Designing a minibinder against rice SPO11-1

The target was the Topo IIA-type catalytic domain of the meiotic recombination protein SPO11-1 from Oryza sativa subsp. japonica.

Target sequence: EEAATLLHRIRGLVRWVVAEVAAGRSPTVALHRYQNYCSSASAAAASPCACSYDVPVGTDVLSLLHRGSHASRLNVLLRVLLVVQQLLQQNKHCSKRDIYYMYPSIFQEQAVVDRAINDICVLFKCSRHNLNVVPVAKGL

Starting binder, 70 residues: NVSFSEEELARIRALARNPNYRREIRRMRRLFEELRGETLTRYFGFTEAEAAKVFAAFDVLERAVREADQ

A model of the two together, with the target as the first chain:
């Protein structure tokens, strides 16, 4: 059911992006930006810092019109979403490294895939494990 | 069977002048060419008409991109 919910969301996003392009528009996707550390929102916190995805520090907007690497992020996001779609439909798992090696000329470096996976997690408010993306198997 | 209004064509021409849009729409077209057929219809629920409009739009966009490079 969780996988079915994610599959529905992926399908809807892809269909929406395509509909915008087909209408002669540039699709935009808004992502909340998070950091691994932040000032605490509560003075009652028992630890020095309780940073999480629940404390956004801003918003990134992915569009085909932006300068530099921001313009490519939407296409990279779509490519990784299509890989995740297949993982979820087939109940298969892979690592971020496996994803990179599926399309290395498109991604060009591992960090691009890592960023896209984080973007998807932020967008759908889920974890990597919800996407069937797991750590690399040791020594095997 | 797919046509664009004058408003849509004006938007497409304006977008085609943006160099980031030009580059990324070509990349997106390549992605969707890999999905042509069963993947778009079966897995993403596009009707045949919707899929035809998508690729017709990419053809118009690619043409506008080439003209902007002139």
């Amino acid at each position: 059911e969780e996988a079915a919910t994610l599959l529905h969301r992926i399908r809807g996003l892809v269909r929406w992006v395509v509909a915008e392009v087909a209408a002669g528009r540039s699709p935009t996707v808004a992502l909340h930006r998070y950091q691994n550390y932040c000032s605490s929102a509560s003075a009652a916190a028992a630890s020095p810092c309780a940073c999480s995805y629940d404390v956004p520090v801003g918003t990134d907007v992915l569009s085909l019109l932006h300068r530099g690497s921001h313009a490519s992020r939407l296409n990279v996001l779509l490519r990784v979403l299509l890989v995740v779609q297949q993982l979820l439909q087939q109940n298969k798992h892979c690592s971020k490294r496996d994803i990179y090696y599926m399309y290395p000329s498109i991604f060009q470096e591992q960090a691009v895939v890592d960023r896209a996976i984080n973007d998807i997690c932020v967008l759908f408010k889920c974890s990597r494990h919800n996407l069937n993306v797991v750590p690399v198997a040791k020594g095997l | 069977n797919v046509s664009f209004s004058e408003e849509e064509l004006a938007r497409i021409r304006a977008l085609a002048r943006n160099p980031n849009y030009r580059r990324e729409i070509r990349r997106m077209r390549r992605l969707f060419e890999e999905l042509r057929g069963e993947t778009l219809t079966r897995y993403f629920g596009f009707t045949e008409a919707e899929a035809a409009k998508v690729f017709a739009a990419f053809d118009v966009l690619e043409r506008a991109v080439r003209e902007a490079d002139q």

The target's site had a hydrophobic middle (Val14, Val17, Val18, Val21, Leu78, Leu82), bordered by Arg11, Arg15, Arg79, several glutamines and a loop carrying Leu64 to Arg67. Every structure and binding outcome here came from prediction, not measurement. Each round edited the running best, initially the starting binder, and only improvements were kept.

1. The edit p.Gly45Glu replaced a binder loop glycine whose backbone hydrogen-bonded to target Arg15. Applied to the running best, it was predicted to be binding-neutral. Glutamate kept that bond and added a salt bridge to target Arg11, perhaps too exposed to water to contribute much.

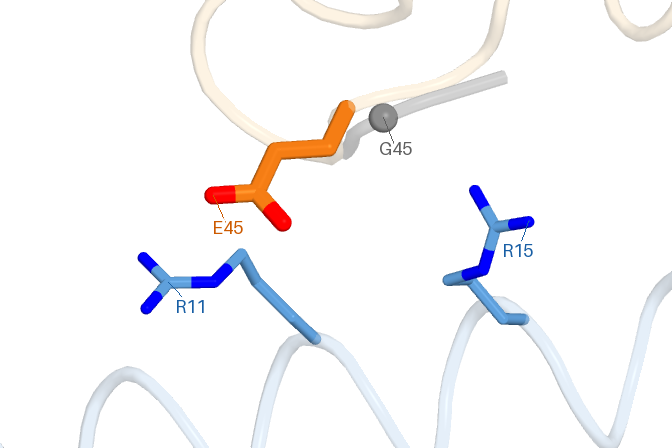
The edit p.Gly45Glu (old residue gray, new orange) beside target Arg11 and Arg15 (blue). These views use one predicted model apiece and draw its polar contacts as dashes; a bond that most other predictions lack is treated as absent in the text.

2. In helix 3, p.Phe44Glu removed a ring lying against target Arg11, Val14, Leu82 and Gln85. Predicted binding was flat against the running best. Glutamate made only a hydrogen bond to target Gln85, but gains elsewhere, including binder Phe32 against target Leu78, may have compensated.

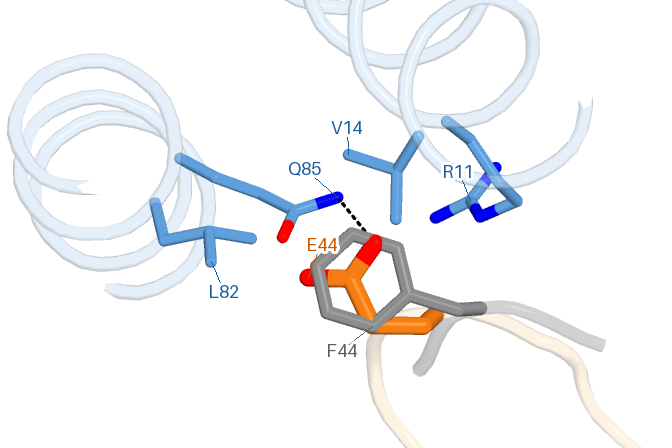
The edit p.Phe44Glu with target Arg11, Val14, Leu82 and Gln85.

3. The pair p.Leu31Tyr + p.Glu50Lys changed a helix 2 leucine touching target Arg79 and Leu82, and a helix 4 glutamate salt-bridged to target Arg15. Think of it as neutral for predicted binding. Tyrosine added contacts with target Asn75 and Leu78, while lysine put like charge near Arg15. The effects may have cancelled, but neither was isolated.

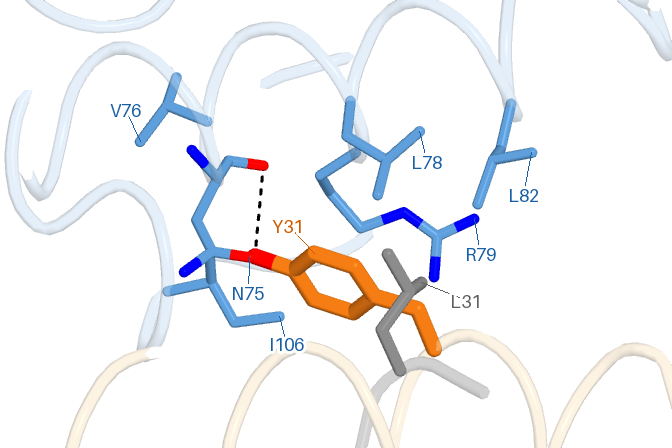
The edit p.Leu31Tyr with target residues including Asn75, Leu78, Arg79 and Leu82.

4. The loop edit p.Phe46Val shrank a side chain resting on target Arg15 and Val18. Modelled binding afterwards was better than that of the running best, and the edit was kept. Valine touched only Val18, and the binder shifted, bringing its Phe4 against target Gly24 and Leu65. Less bulk probably allowed a better overall fit.

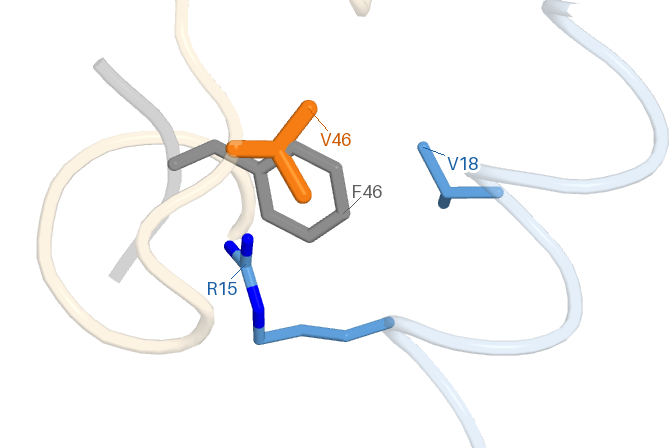
The edit p.Phe46Val with target Arg15 and Val18.

5. In helix 2, p.Asn20His replaced an asparagine that by then had no stable target contact. It was expected to improve binding slightly and was carried forward. Histidine only grazed target Ala71 and Ser72, so the benefit may have been indirect: binder Arg11 and Tyr21 gained hydrogen bonds to the backbone of target Leu65 and His66, respectively.

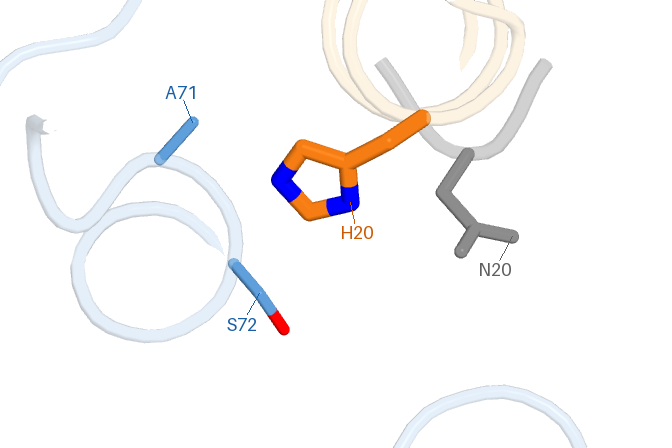
The edit p.Asn20His with target Ala71 and Ser72.

6. In helix 3, p.Tyr43Glu removed a ring packed against target Arg11, Gln85 and Gln89. The model indicated a poorer binder than the running best. Glutamate formed a salt bridge with that arginine and hydrogen bonds with both glutamines. In this pose, these perhaps failed to repay the lost packing and the cost of stripping water from a charge.

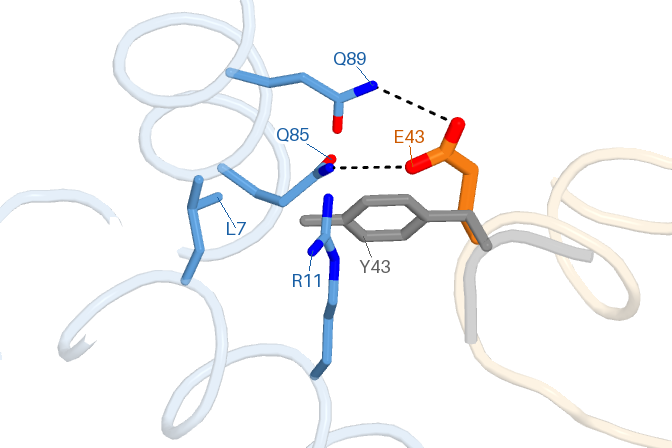
The edit p.Tyr43Glu with target Leu7, Arg11, Gln85 and Gln89.

7. The helix 4 edit p.Lys53Arg changed a lysine touching target Ala22. Applied to the running best, it was computed to be neutral. Arginine preserved both charge and contact, which probably explained the tolerance.

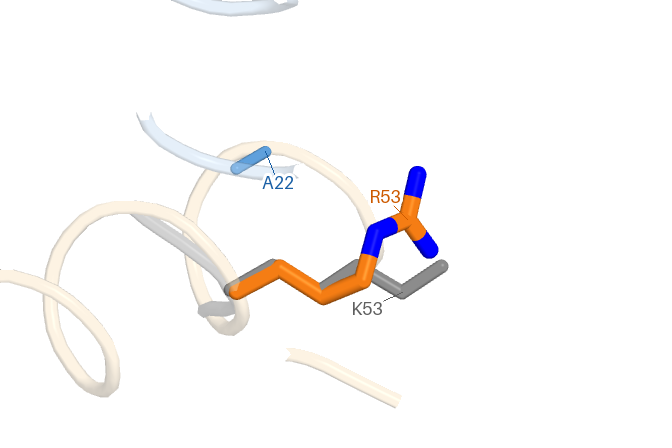
The edit p.Lys53Arg with target Ala22.

8. The pair p.Ile25Gly + p.Tyr43Glu removed helix 2 packing against target Leu64 and Leu65, along with the ring against target Arg11, Gln85 and Gln89. Predicted binding was slightly up, and both edits were kept. The binder shifted: glycine made no lasting contact, while glutamate hydrogen-bonded to target Gln86 and, through its backbone, Gln85. Since glutamate alone had scored worse, removing the isoleucine plausibly allowed a more favorable pose.

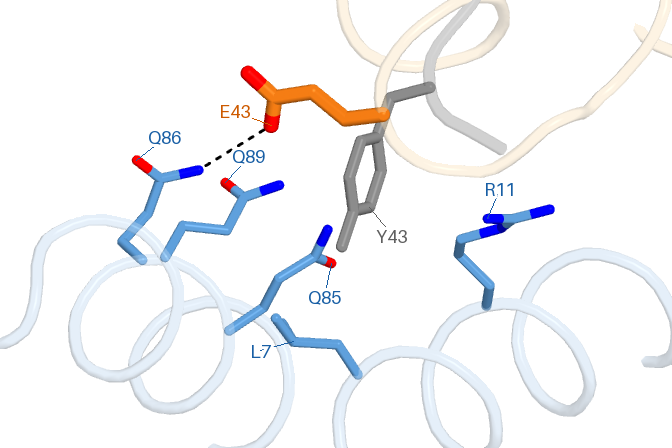
The edit p.Tyr43Glu with target residues including Gln85, Gln86 and Gln89.

9. The loop edit p.Val46Tyr replaced the valine, now touching target Arg15 and Val18. Think of it as a large downgrade to predicted binding. Tyrosine lay against Arg15 and hydrogen-bonded to its backbone, but lost Val18. Together with round 4, this suggested that aromatic rings fitted poorly here.

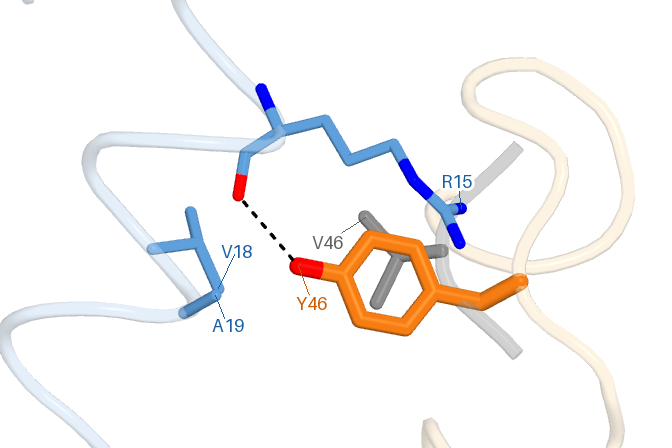
The edit p.Val46Tyr with target Arg15, Val18 and Ala19.

10. In helix 2, p.His20Ala removed a ring that had settled against target Leu65, His66 and Arg67. Computed binding afterwards was on par with that of the running best. Alanine merely brushed that loop and target Ala71, suggesting that the ring was dispensable in this pose.

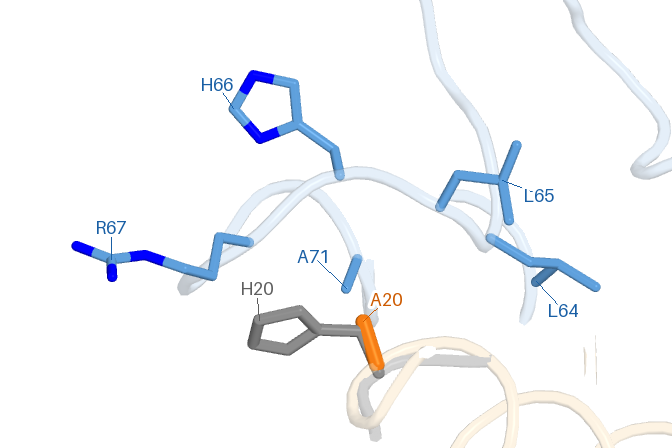
The edit p.His20Ala with target Leu64 to Arg67 and Ala71.

11. Near the binder's amino terminus, p.Phe4Ala trimmed a ring in only glancing contact with target Ala22. It was expected to leave binding as it was. Alanine made no consistent contact, and there had probably been little to lose.

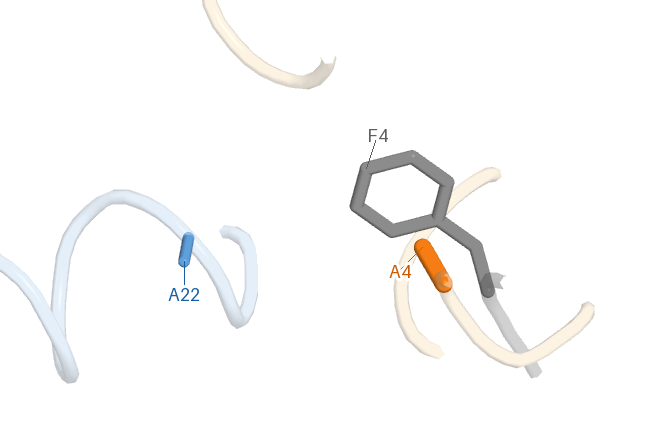
The edit p.Phe4Ala with target Ala22.

12. The pair p.Leu31Gln + p.Thr47Gln changed the helix 2 leucine against target Leu78, Arg79 and Leu82, and a loop threonine grazing target Arg15. The prediction put it level with the running best. Binder Gln31 hydrogen-bonded to target Asn75 and Arg79, while binder Gln47 had no regular partner. Polar bonds may have replaced the lost hydrophobic packing.

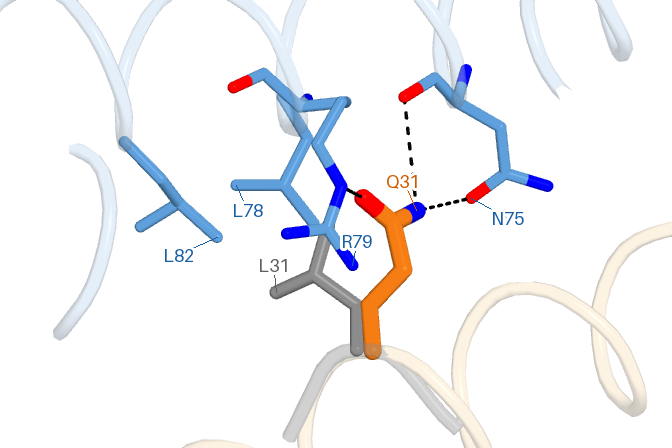
The edit p.Leu31Gln with target Asn75, Leu78, Arg79 and Leu82.

13. In helix 2, p.Leu35Phe enlarged a side chain touching target Leu82. Applied to the running best, it was binding-neutral in the model. The ring kept Leu82 and reached target Gln86, but losses elsewhere, including binder Phe32 against target Val17, may have offset this.

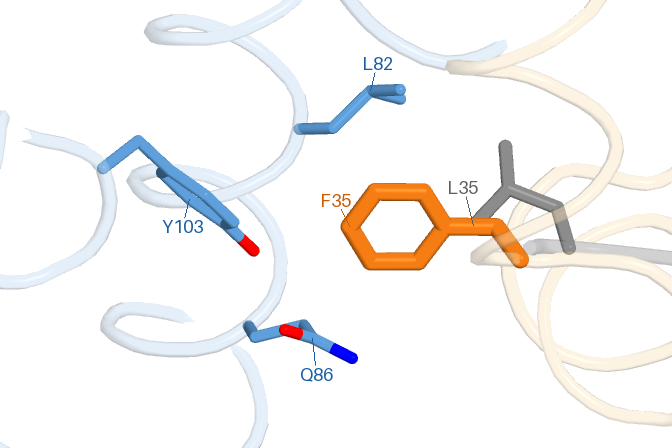
The edit p.Leu35Phe with target Leu82, Gln86 and Tyr103.

14. The pair p.His20Thr + p.Phe58Met replaced the histidine against target Leu65 to Arg67 and a helix 4 ring against target Val21. Predicted binding was down. Threonine still met the loop, hydrogen-bonding to the backbone of target His66, and methionine retained Val21. These contacts did not explain the decline, and neither edit was tested alone.

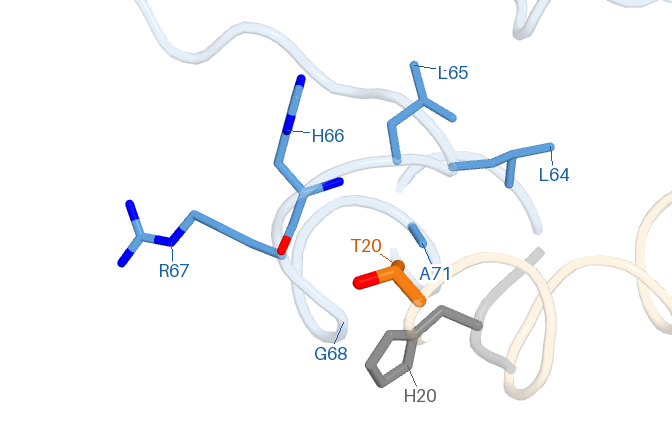
The edit p.His20Thr with target Leu64 to Gly68 and Ala71.

15. The pair p.Phe32Tyr + p.Gly45Gln altered a helix 2 ring against target Val17, Val18 and Leu78, and the loop glycine bonded to target Arg15. Think of it as a large downgrade to modelled binding. Tyrosine lost Leu78 and hydrogen-bonded to the backbone of target Val14, while glutamine bonded to Arg15. A hydroxyl among valines may have been costly, though the glutamine could also have contributed.

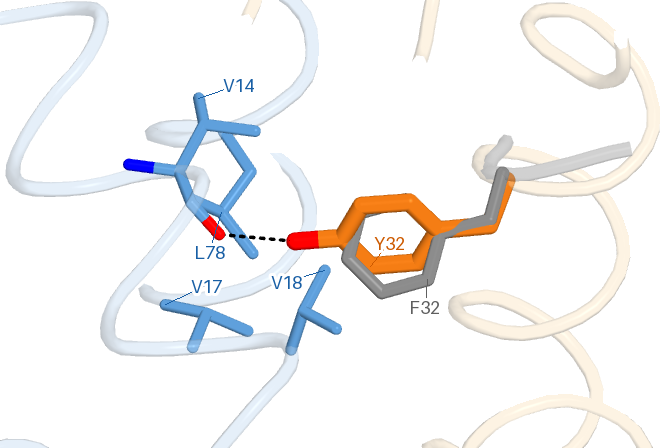
The edit p.Phe32Tyr with target Val14, Val17, Val18 and Leu78.

16. The pair p.Glu8Leu + p.Leu31Ile changed a helix 1 glutamate touching target Ala23 and the leucine against target Leu78, Arg79 and Leu82. Predicted binding afterwards was slightly worse than that of the running best. Binder Leu8 kept Ala23, while binder Ile31 traded target Leu82 for Asn75. Isoleucine's branching near the backbone may have suited the helix less well, but the edits were not separated.

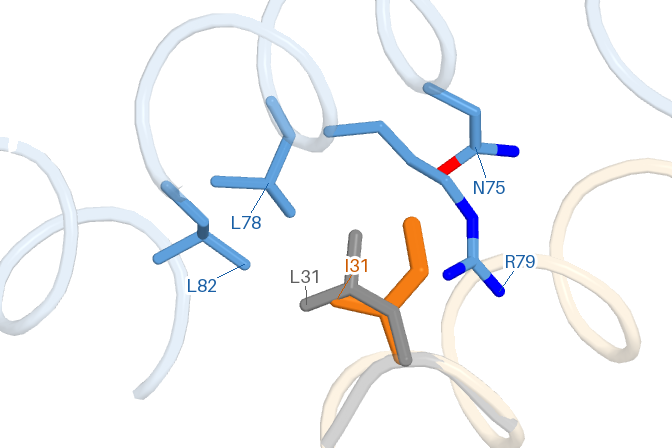
The edit p.Leu31Ile with target Asn75, Leu78, Arg79 and Leu82.

17. In helix 2, p.Arg27Asn + p.Met28Ile replaced an arginine skimming target Ser72 and Asn75, and a methionine spanning target Val17, Leu64 and Asn75. The pair was expected to weaken binding. Asparagine touched Asn75, while isoleucine kept only Leu64. Losing methionine's reach was a plausible cause, though not an isolated one.

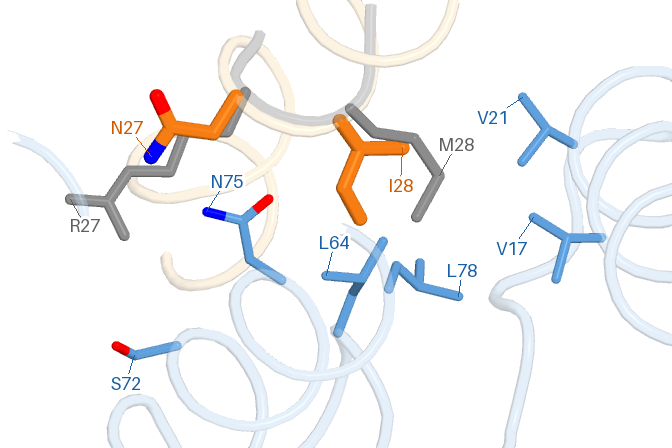
The edits p.Arg27Asn + p.Met28Ile with target residues including Val17, Leu64, Ser72 and Asn75.

The overall best came from round 8 and carried p.Asn20His + p.Ile25Gly + p.Tyr43Glu + p.Phe46Val. Its predicted binding was far better than that of the start, and its interface was modelled with confidence.

Final binder: NVSFSEEELARIRALARNPHYRREGRRMRRLFEELRGETLTREFGVTEAEAAKVFAAFDVLERAVREADQ

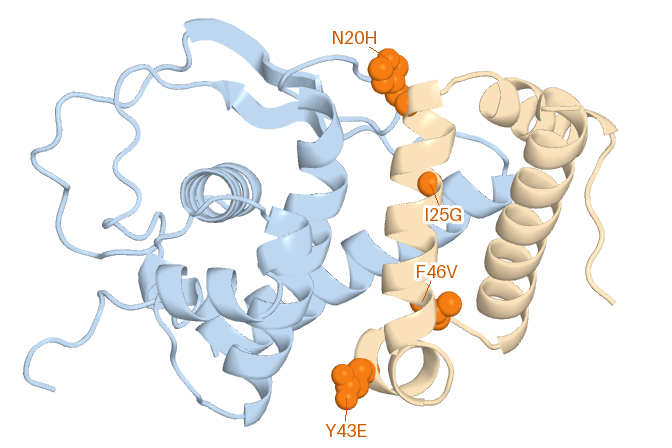
The final complex, with the target pale blue, the binder pale orange and side chains that differ from the start as orange spheres.

The predictions favored a hydrophobic binder face: Met28 reaching target Val17 and Leu64, Phe32 against target Val17, Val18 and Leu78, and Val54 and Phe58 covering target Val21. Around it, binder Tyr21 lay on target Leu64 and Leu65, and binder Glu24, Glu34 and Glu50 paired with target Asn75, Arg79 and Arg15, respectively. The clearest preference was for compact valine over an aromatic ring at binder position 46, and glutamate at 43 was favored only alongside glycine at 25.

Binder positions 4, 20, 35, 44, 45 and 53 each tolerated a substitution. The predictions argued against tyrosine at 32, isoleucine at 28 and methionine at 58, although each was tried only in a pair. Overall, they appeared to reward a close fit over the target's hydrophobic middle more than extra polar bonds at its rim.